# An antibody Fv against a DNA polymerase III beta sliding clamp N-terminal domain-containing protein

The antibody covered a helical stretch, the loop following it and neighboring strands on its target, a DNA polymerase III beta sliding clamp N-terminal domain-containing protein from Alphaproteobacteria. All structures were modelled, and every effect on binding was a prediction drawn from them rather than a measurement.

Target sequence: MELIVGARRITPSAIHRIAGGVTATLRGDALISLLDATFHGAGTIELSGGDLDRRPMDVAAIEMTGGETIVTLLCGGPAKPLM

Starting design: VH: EVQLVESGGGLVQPGGSLRLSCAASGFTLNLHLINWVRQAPGKGLEWVGEIWSIGDLSTTHYAESVKGRFTISRDDSKNSLYLQMNSLKTEDTAVYYCARLNFGPPGIGDPNPYKAPWGQGTTVTVSS VL: DIVMTQTPLSLSVTPGQPASISCKSSQSLVNGSGRTFLNWVLQKPGQSPQRLIYEASNRDSGVPDRFSGSGSGTDFTLKISRVEAEDVGVYYCMQTFDLVTFGQGTKLEIK

Backbone model:
Amino acid sequence: MELIVGARRITPSAIHRIAGGVTATLRGDALISLLDATFHGAGTIELSGGDLDRRPMDVAAIEMTGGETIVTLLCGGPAKPLM
Amino acid sequence: EVQLVESGGGLVQPGGSLRLSCAASGFTLNLHLINWVRQAPGKGLEWVGEIWSIGDLSTTHYAESVKGRFTISRDDSKNSLYLQMNSLKTEDTAVYYCARLNFGPPGIGDPNPYKAPWGQGTTVTVSS
Amino acid sequence: DIVMTQTPLSLSVTPGQPASISCKSSQSLVNGSGRTFLNWVLQKPGQSPQRLIYEASNRDSGVPDRFSGSGSGTDFTLKISRVEAEDVGVYYCMQTFDLVTFGQGTKLEIK
């Protein structure tokens, strides 16, 4: 599975299916590109592959660990912490 | 209480430099996008630039009118960010605000991610 | 380079009467997940700006329910159902879809 942010494909170092979405482990420019889409609307976040293929995703949580960041992405989740 | 407080404004000659500060309290700057916005006397609001950061990573963007002259930076140990203004012009005369204008993902250590504070502003006058 | 256009630029209203402010963007402010990146900001005389409405239609905490935002895509409206004296100031629409730009502002006065 990969992430699509705008026109860019991003391969996380790890990606795991969870209830309603995925967790993705990211670093560097890939992390910045993905998170910037939550502050600005120009970038759309989508999943490529699996049962959630081409589903729009929102960032629901972030956790920093050991120089990498784990991002929780949910399908049709709340805009920013709440709608 | 979530707050932003600007400081460092003053009178400076054209071509001069000045550094503004924005101190945050009640939330951690790390994980938030913070903007600089200015307002010339009797005029509307004009976006100047933004900084967002996570860990050691940061990104900045600037309005075309200030690109190459202004630089935004941060100091996480002081929970503060800065606007370095170089090659100042009379057109840069304004009240400068720091503000949280954008919503982002819920961050670790942010008790209220929906708050959108604006500072009180600091006045910069560029005049001969 | 999203351009935000407000109309009118000045509005004089009898207390208790409604007011309506239009904001148009040069491109859509709605992203792929349906979120709208349009906000309304009020600057009262002698004060810093303060957000009133986020995501086109959500009132910030403490904003009276006489304020309402509506619209989608490129056309947005802020309405005040019954203008009060404390509502005087300059109203800005602001997009955060692609960087940040403000409308020109609409000055609301009591007549």

Numbering is sequential along each chain. Antibody residues are marked HC (heavy chain) or LC (light chain), and unmarked residues belong to the target. Each variant was made from, and compared with, the working design, the best up to that point.

## 1. HC N102G, HC G104I and LC N31G

Together, HC N102G, HC G104I and LC N31G made no appreciable difference to the calculation. HC N102 had packed against F39 and hydrogen-bonded to its backbone, and glycine did neither, while LC G31 only grazed G41. New packing of HC I104 on F39 may have offset these losses. The start remained the working design.

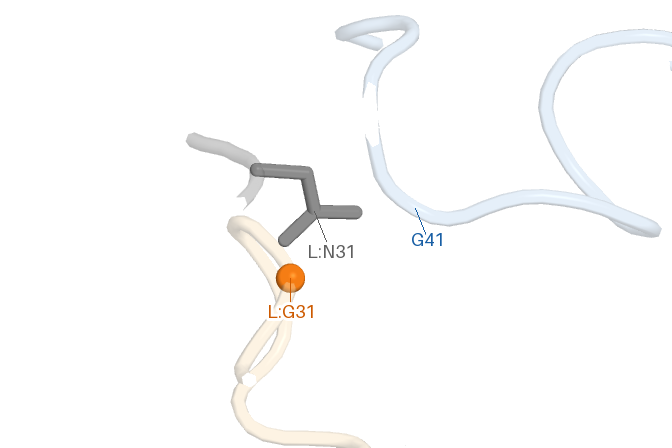
LC N31G beside G41, with the old side chain gray, the new one orange and target residues blue. The close-ups each come from a single predicted structure, whose polar contacts are dashed; the text counts only contacts that most of the models share.

## 2. HC E50H

HC E50H was neither favored nor disfavored, and was set aside. H40 lost hydrogen bonds from both the glutamate and the LC T96 backbone, suggesting that neither was indispensable here.

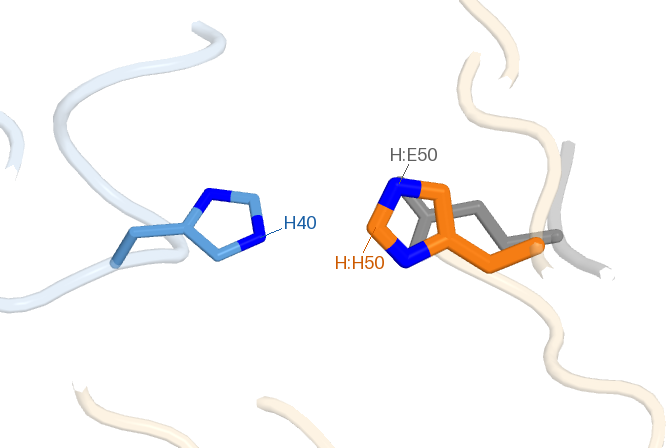
HC E50H beside target H40.

## 3. HC Y114V

The calculation was indifferent to HC Y114V, which was not kept. Neither the aromatic ring nor the smaller valine had lasting contact with the target.

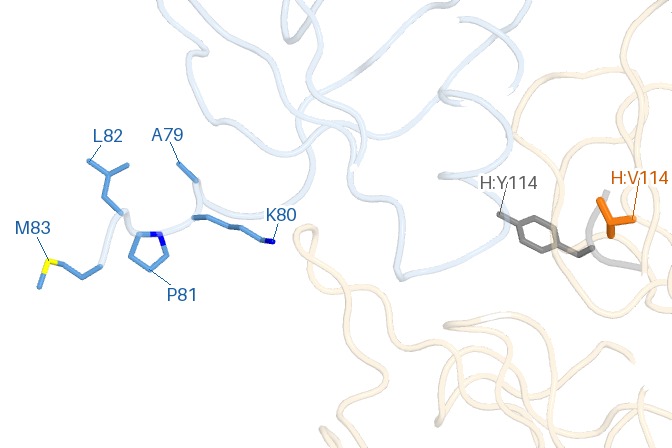
HC Y114V with target residues A79 to M83.

## 4. LC G32Y

LC G32Y left the modelled interface about as good as before and was dropped. A backbone hydrogen bond to T44 gave way to packing against T44, E46, P56 and K80 and a hydrogen bond to E46. Wider contact was not in itself an advantage.

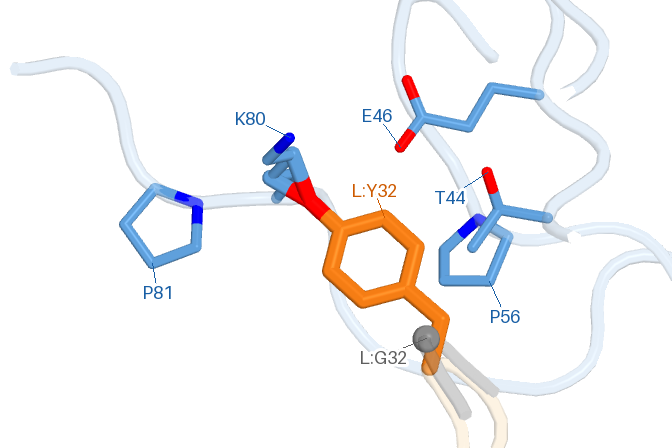
LC G32Y with target T44, E46, P56 and K80.

## 5. HC L33F, HC P105H and HC I108Q

Combining HC L33F, HC P105H and HC I108Q brought no net computed change. HC F33 held F39 but released H40, while HC H105 added F39 to the proline's partners, V59 and I62. HC Q108 hydrogen-bonded to the M64 backbone. Gains and losses may have cancelled, and none of the swaps was retained.

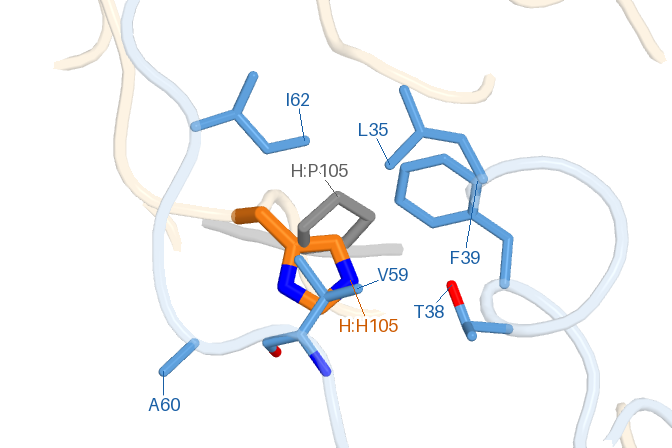
HC P105H with target F39, V59 and I62.

## 6. HC G55I

HC G55I was neutral in the calculation and went no further. Isoleucine reached M64 where glycine had no regular partner, but this hydrophobic contact brought no evident benefit.

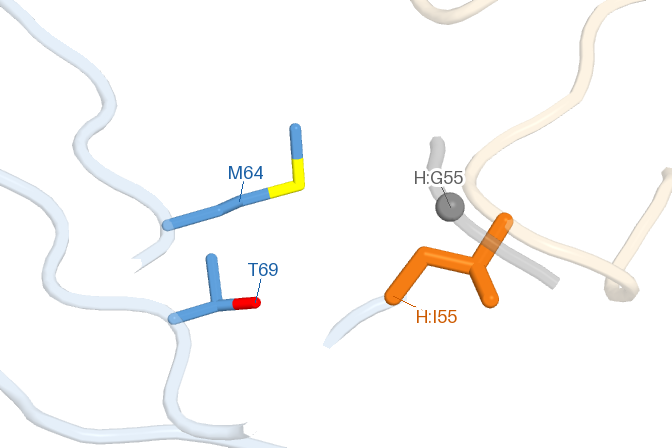
HC G55I with target M64 and T69.

## 7. LC G32T

With LC G32T, the modelled interface neither improved nor deteriorated, so glycine stayed. Threonine only brushed T44 and P56, and the backbone hydrogen bond to T44 again appeared expendable.

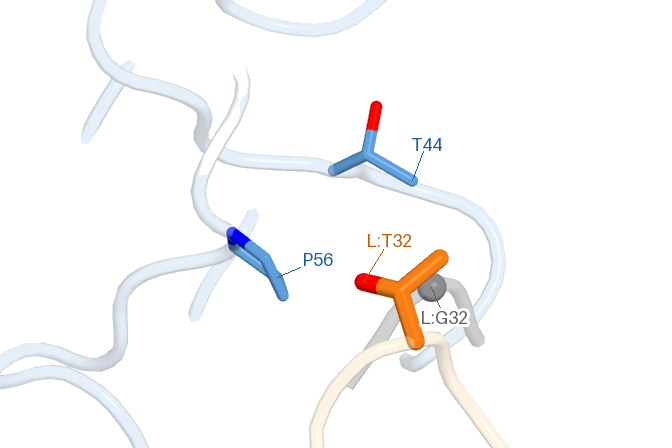
LC G32T with target T44 and P56.

## 8. HC Y114H

HC Y114H came out level with the working design and was not adopted. Histidine, like tyrosine, did not engage the target, although elsewhere HC I54 picked up L35.

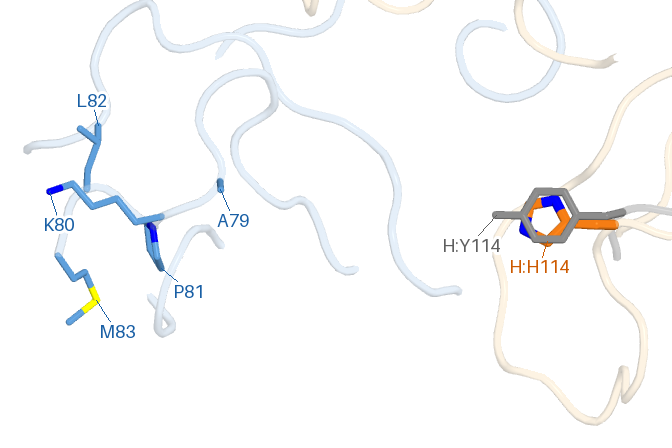
HC Y114H with target residues A79 to M83.

## 9. LC F37Y

LC F37Y was favored by the calculation and entered the working design. Both rings lay against H40 and G41, so the contacts did not explain the gain. Tyrosine's hydroxyl may have suited the polar backbone of this loop.

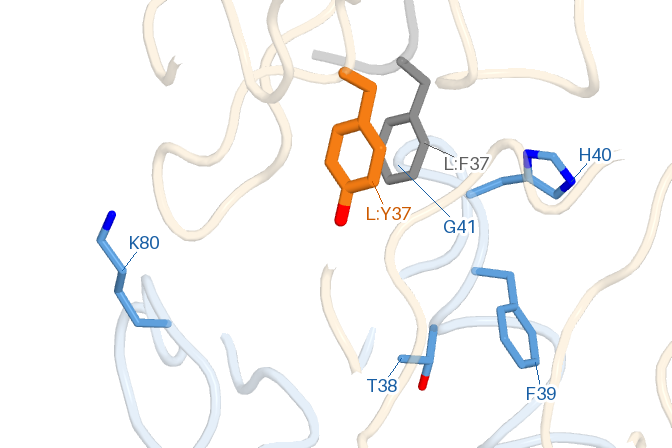
LC F37Y with target T38, F39, H40 and G41.

## 10. HC W52L

The calculation showed no preference for HC W52L, and tryptophan stayed. Leucine kept L35 and F39 and added I32 and D36. However, HC E50 came close to the similarly charged D36, the LC L99 backbone lost its hydrogen bond to H40, and nearby hydrophobic contacts shifted, perhaps evening the balance.

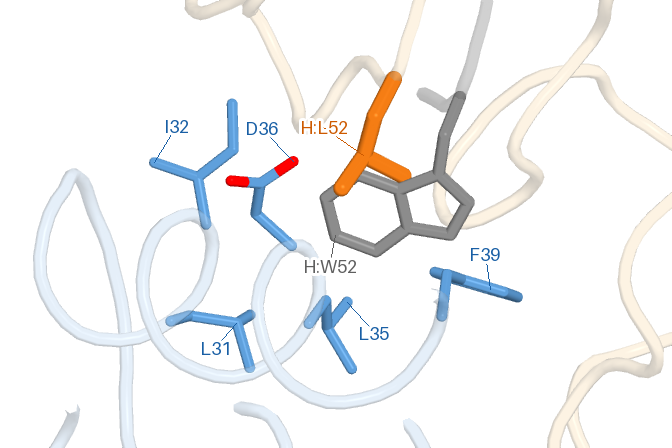
HC W52L with target I32, L35, D36 and F39.

## 11. LC F97Y

LC F97Y had little computed effect and was not carried forward. Either residue packed against G41 and A42 and paired with them through backbone hydrogen bonds, which need no side-chain hydroxyl.

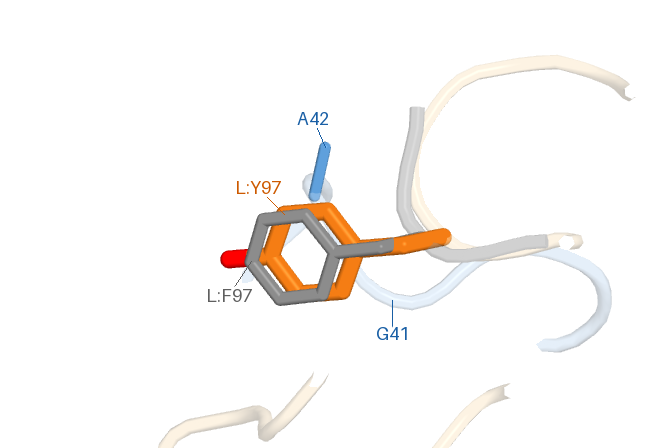
LC F97Y with target G41 and A42.

## 12. HC P106Y, HC G107F and LC S33T

With HC P106Y, HC G107F and LC S33T, the modelled interface improved, and all three joined the working design. HC P106 had simply rested on A60, whereas HC Y106 packed against A61 and formed backbone-to-backbone hydrogen bonds with A60 and I62. The HC I108 backbone also paired with I62. Replacing proline frees a backbone NH, which may have helped the loop pair with the target strand.

HC F107 covered I62, which glycine had not. LC T33 kept serine's hydrogen bond to D58 and, with an extra methyl group, packed against P56, M57, D58 and G76. No single swap could be credited.

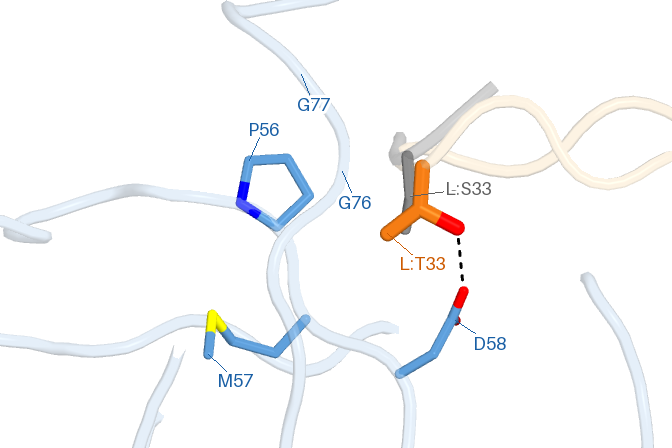
LC S33T with target P56, M57, D58 and G76.

## 13. HC F107L

HC F107L made no real difference to the prediction, so phenylalanine remained. Leucine also lay against I62, suggesting that this contact did not require an aromatic ring.

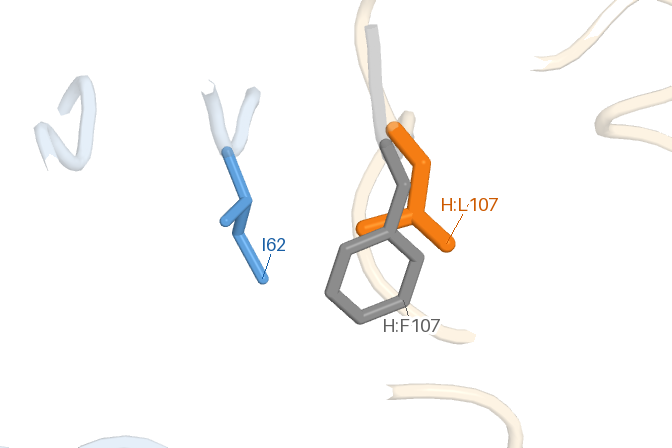
HC F107L beside target I62.

## 14. HC I108L, LC R35E and LC Y37L

HC I108L, LC R35E and LC Y37L were together strongly disfavored by the calculation and discarded. Backbone pairing was lost between HC 108 and I62 and between HC Y106 and A60. LC L37 kept G41 but not H40. LC E35 lost arginine's faint contact with D58, whose negative charge may have repelled it, and LC T33 slipped off P56 and M57. Any of the swaps could have contributed.

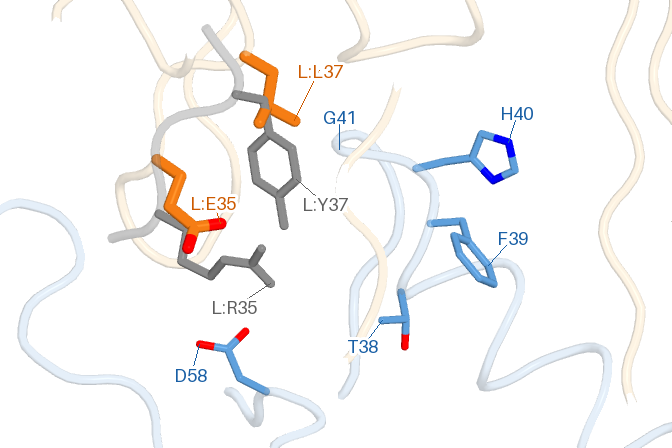
LC Y37L and LC R35E with target H40, G41 and D58.

## 15. LC N31D, LC G34Y and LC Y37V

After LC N31D, LC G34Y and LC Y37V, the modelled interface deteriorated sharply, and the working design stood. LC D31 lost asparagine's hydrogen bond to D58, plausibly because aspartate lacks the amide donor. LC V37 left H40 and scarcely reached G41, while LC Y34 gained P78. HC W52 also lost D36, and HC Y106 its bond to A60. As in variant 14, removing the LC 37 ring was a plausible but unisolated cause.

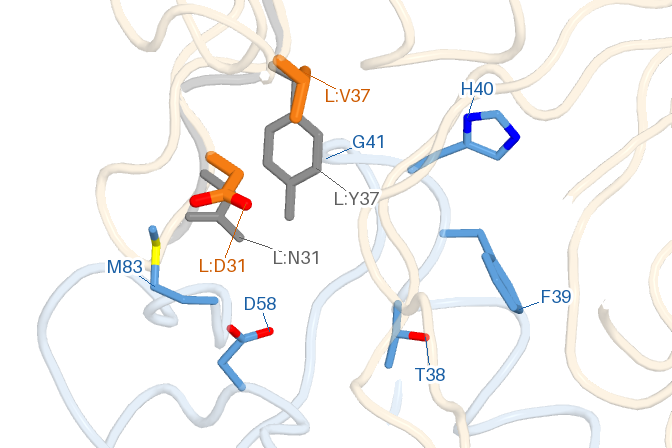
LC Y37V and LC N31D with target H40, G41 and D58.

## 16. HC W52L

HC W52L, tried again, was favored by the calculation and kept. Tryptophan had contacted I32, L35, D36 and F39 and hydrogen-bonded to D36, whereas leucine retained only packing on L35 and D36. Elsewhere HC L31 gained L35 and I62 and HC L33 gained H40, although HC I54 lost M64 and HC L57 lost I32. Since the swap was neutral in variant 10, the smaller side chain may have allowed a better fit only alongside the swaps of variant 12.

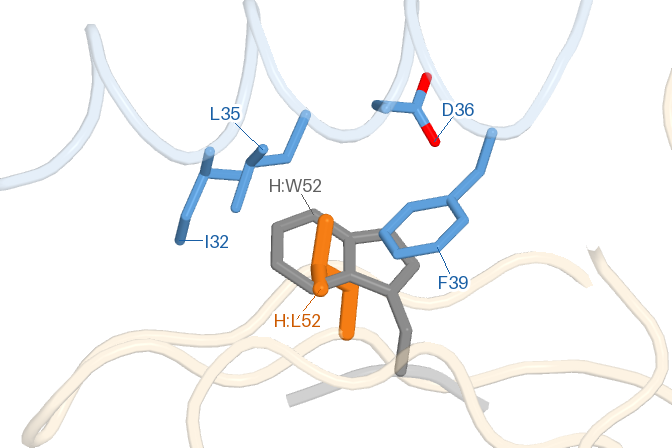
HC W52L with target I32, L35, D36 and F39.

## 17. LC D98G

LC D98G left the prediction essentially unchanged and was not retained. Aspartate had only skimmed A42. The glycine backbone bonded to H40 as the LC L99 backbone let go, apparently an even trade.

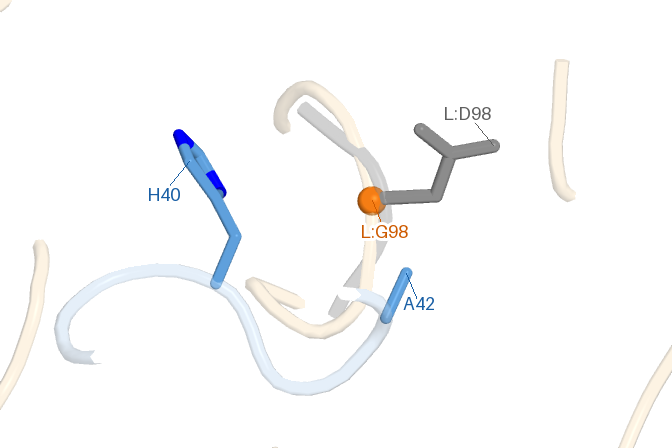
LC D98G with target H40 and A42.

## 18. HC G104N, LC F97L and LC L99V

The combination of HC G104N, LC F97L and LC L99V was heavily disfavored by the calculation and rejected. LC L97 preserved the contacts with G41 and A42, but LC V99 lost the backbone hydrogen bond to H40. HC N104 packed against F39, which glycine had hardly touched, while HC P105 lost F39 and V59 and HC L31 lost I62. Crowding near F39 or a looser hold on H40 may have contributed, though related changes had been tolerated in variants 1 and 10.

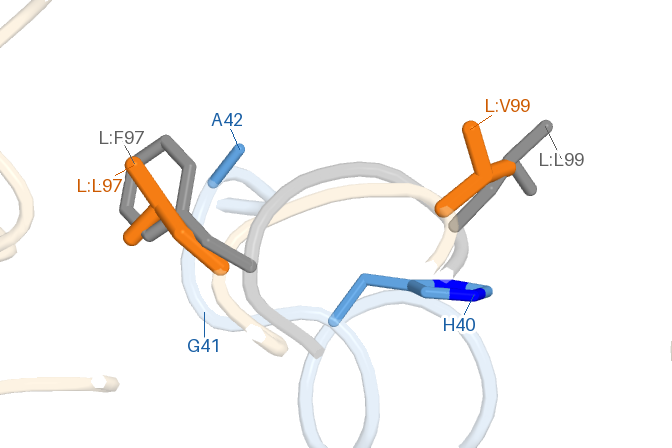
LC F97L and LC L99V with target H40, G41 and A42.

## The resulting design and the target's preferences

Variant 16 was the best overall, carrying HC W52L, HC P106Y, HC G107F, LC S33T and LC F37Y. The calculation favored it greatly over the start, and its interface was modelled with confidence.

Final design: VH: EVQLVESGGGLVQPGGSLRLSCAASGFTLNLHLINWVRQAPGKGLEWVGEILSIGDLSTTHYAESVKGRFTISRDDSKNSLYLQMNSLKTEDTAVYYCARLNFGPYFIGDPNPYKAPWGQGTTVTVSS VL: DIVMTQTPLSLSVTPGQPASISCKSSQSLVNGTGRTYLNWVLQKPGQSPQRLIYEASNRDSGVPDRFSGSGSGTDFTLKISRVEAEDVGVYYCMQTFDLVTFGQGTKLEIK

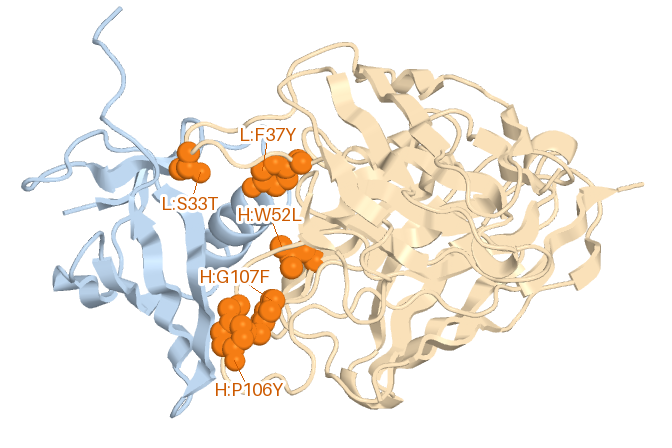
The whole final complex, with the target pale blue, the binder pale orange and side chains that differ from the start as orange spheres.

On the helical stretch, the predictions favored aliphatic side chains at HC 31, 33, 52 and 54 over I32, L35 and F39, with leucine at HC 52 helping only in the later background. Along A60 to I62, they favored backbone pairing through HC Y106 and HC I108, with phenylalanine or leucine at HC 107. Acidic D58 was served by the neutral hydrogen-bond donors LC N31 and LC T33. The H40 to A42 loop was held by the backbone of LC 96, 97 and 99 and by tyrosine at LC 37, which in the final model also hydrogen-bonded to the T38 backbone.

The predictions argued against combinations that replaced the LC 37 ring with an aliphatic group while placing an acid near D58, and against changing HC 104, LC 97 and LC 99 together as in variant 18. Extra contacts from LC 32 or HC 55 offered no predicted gain.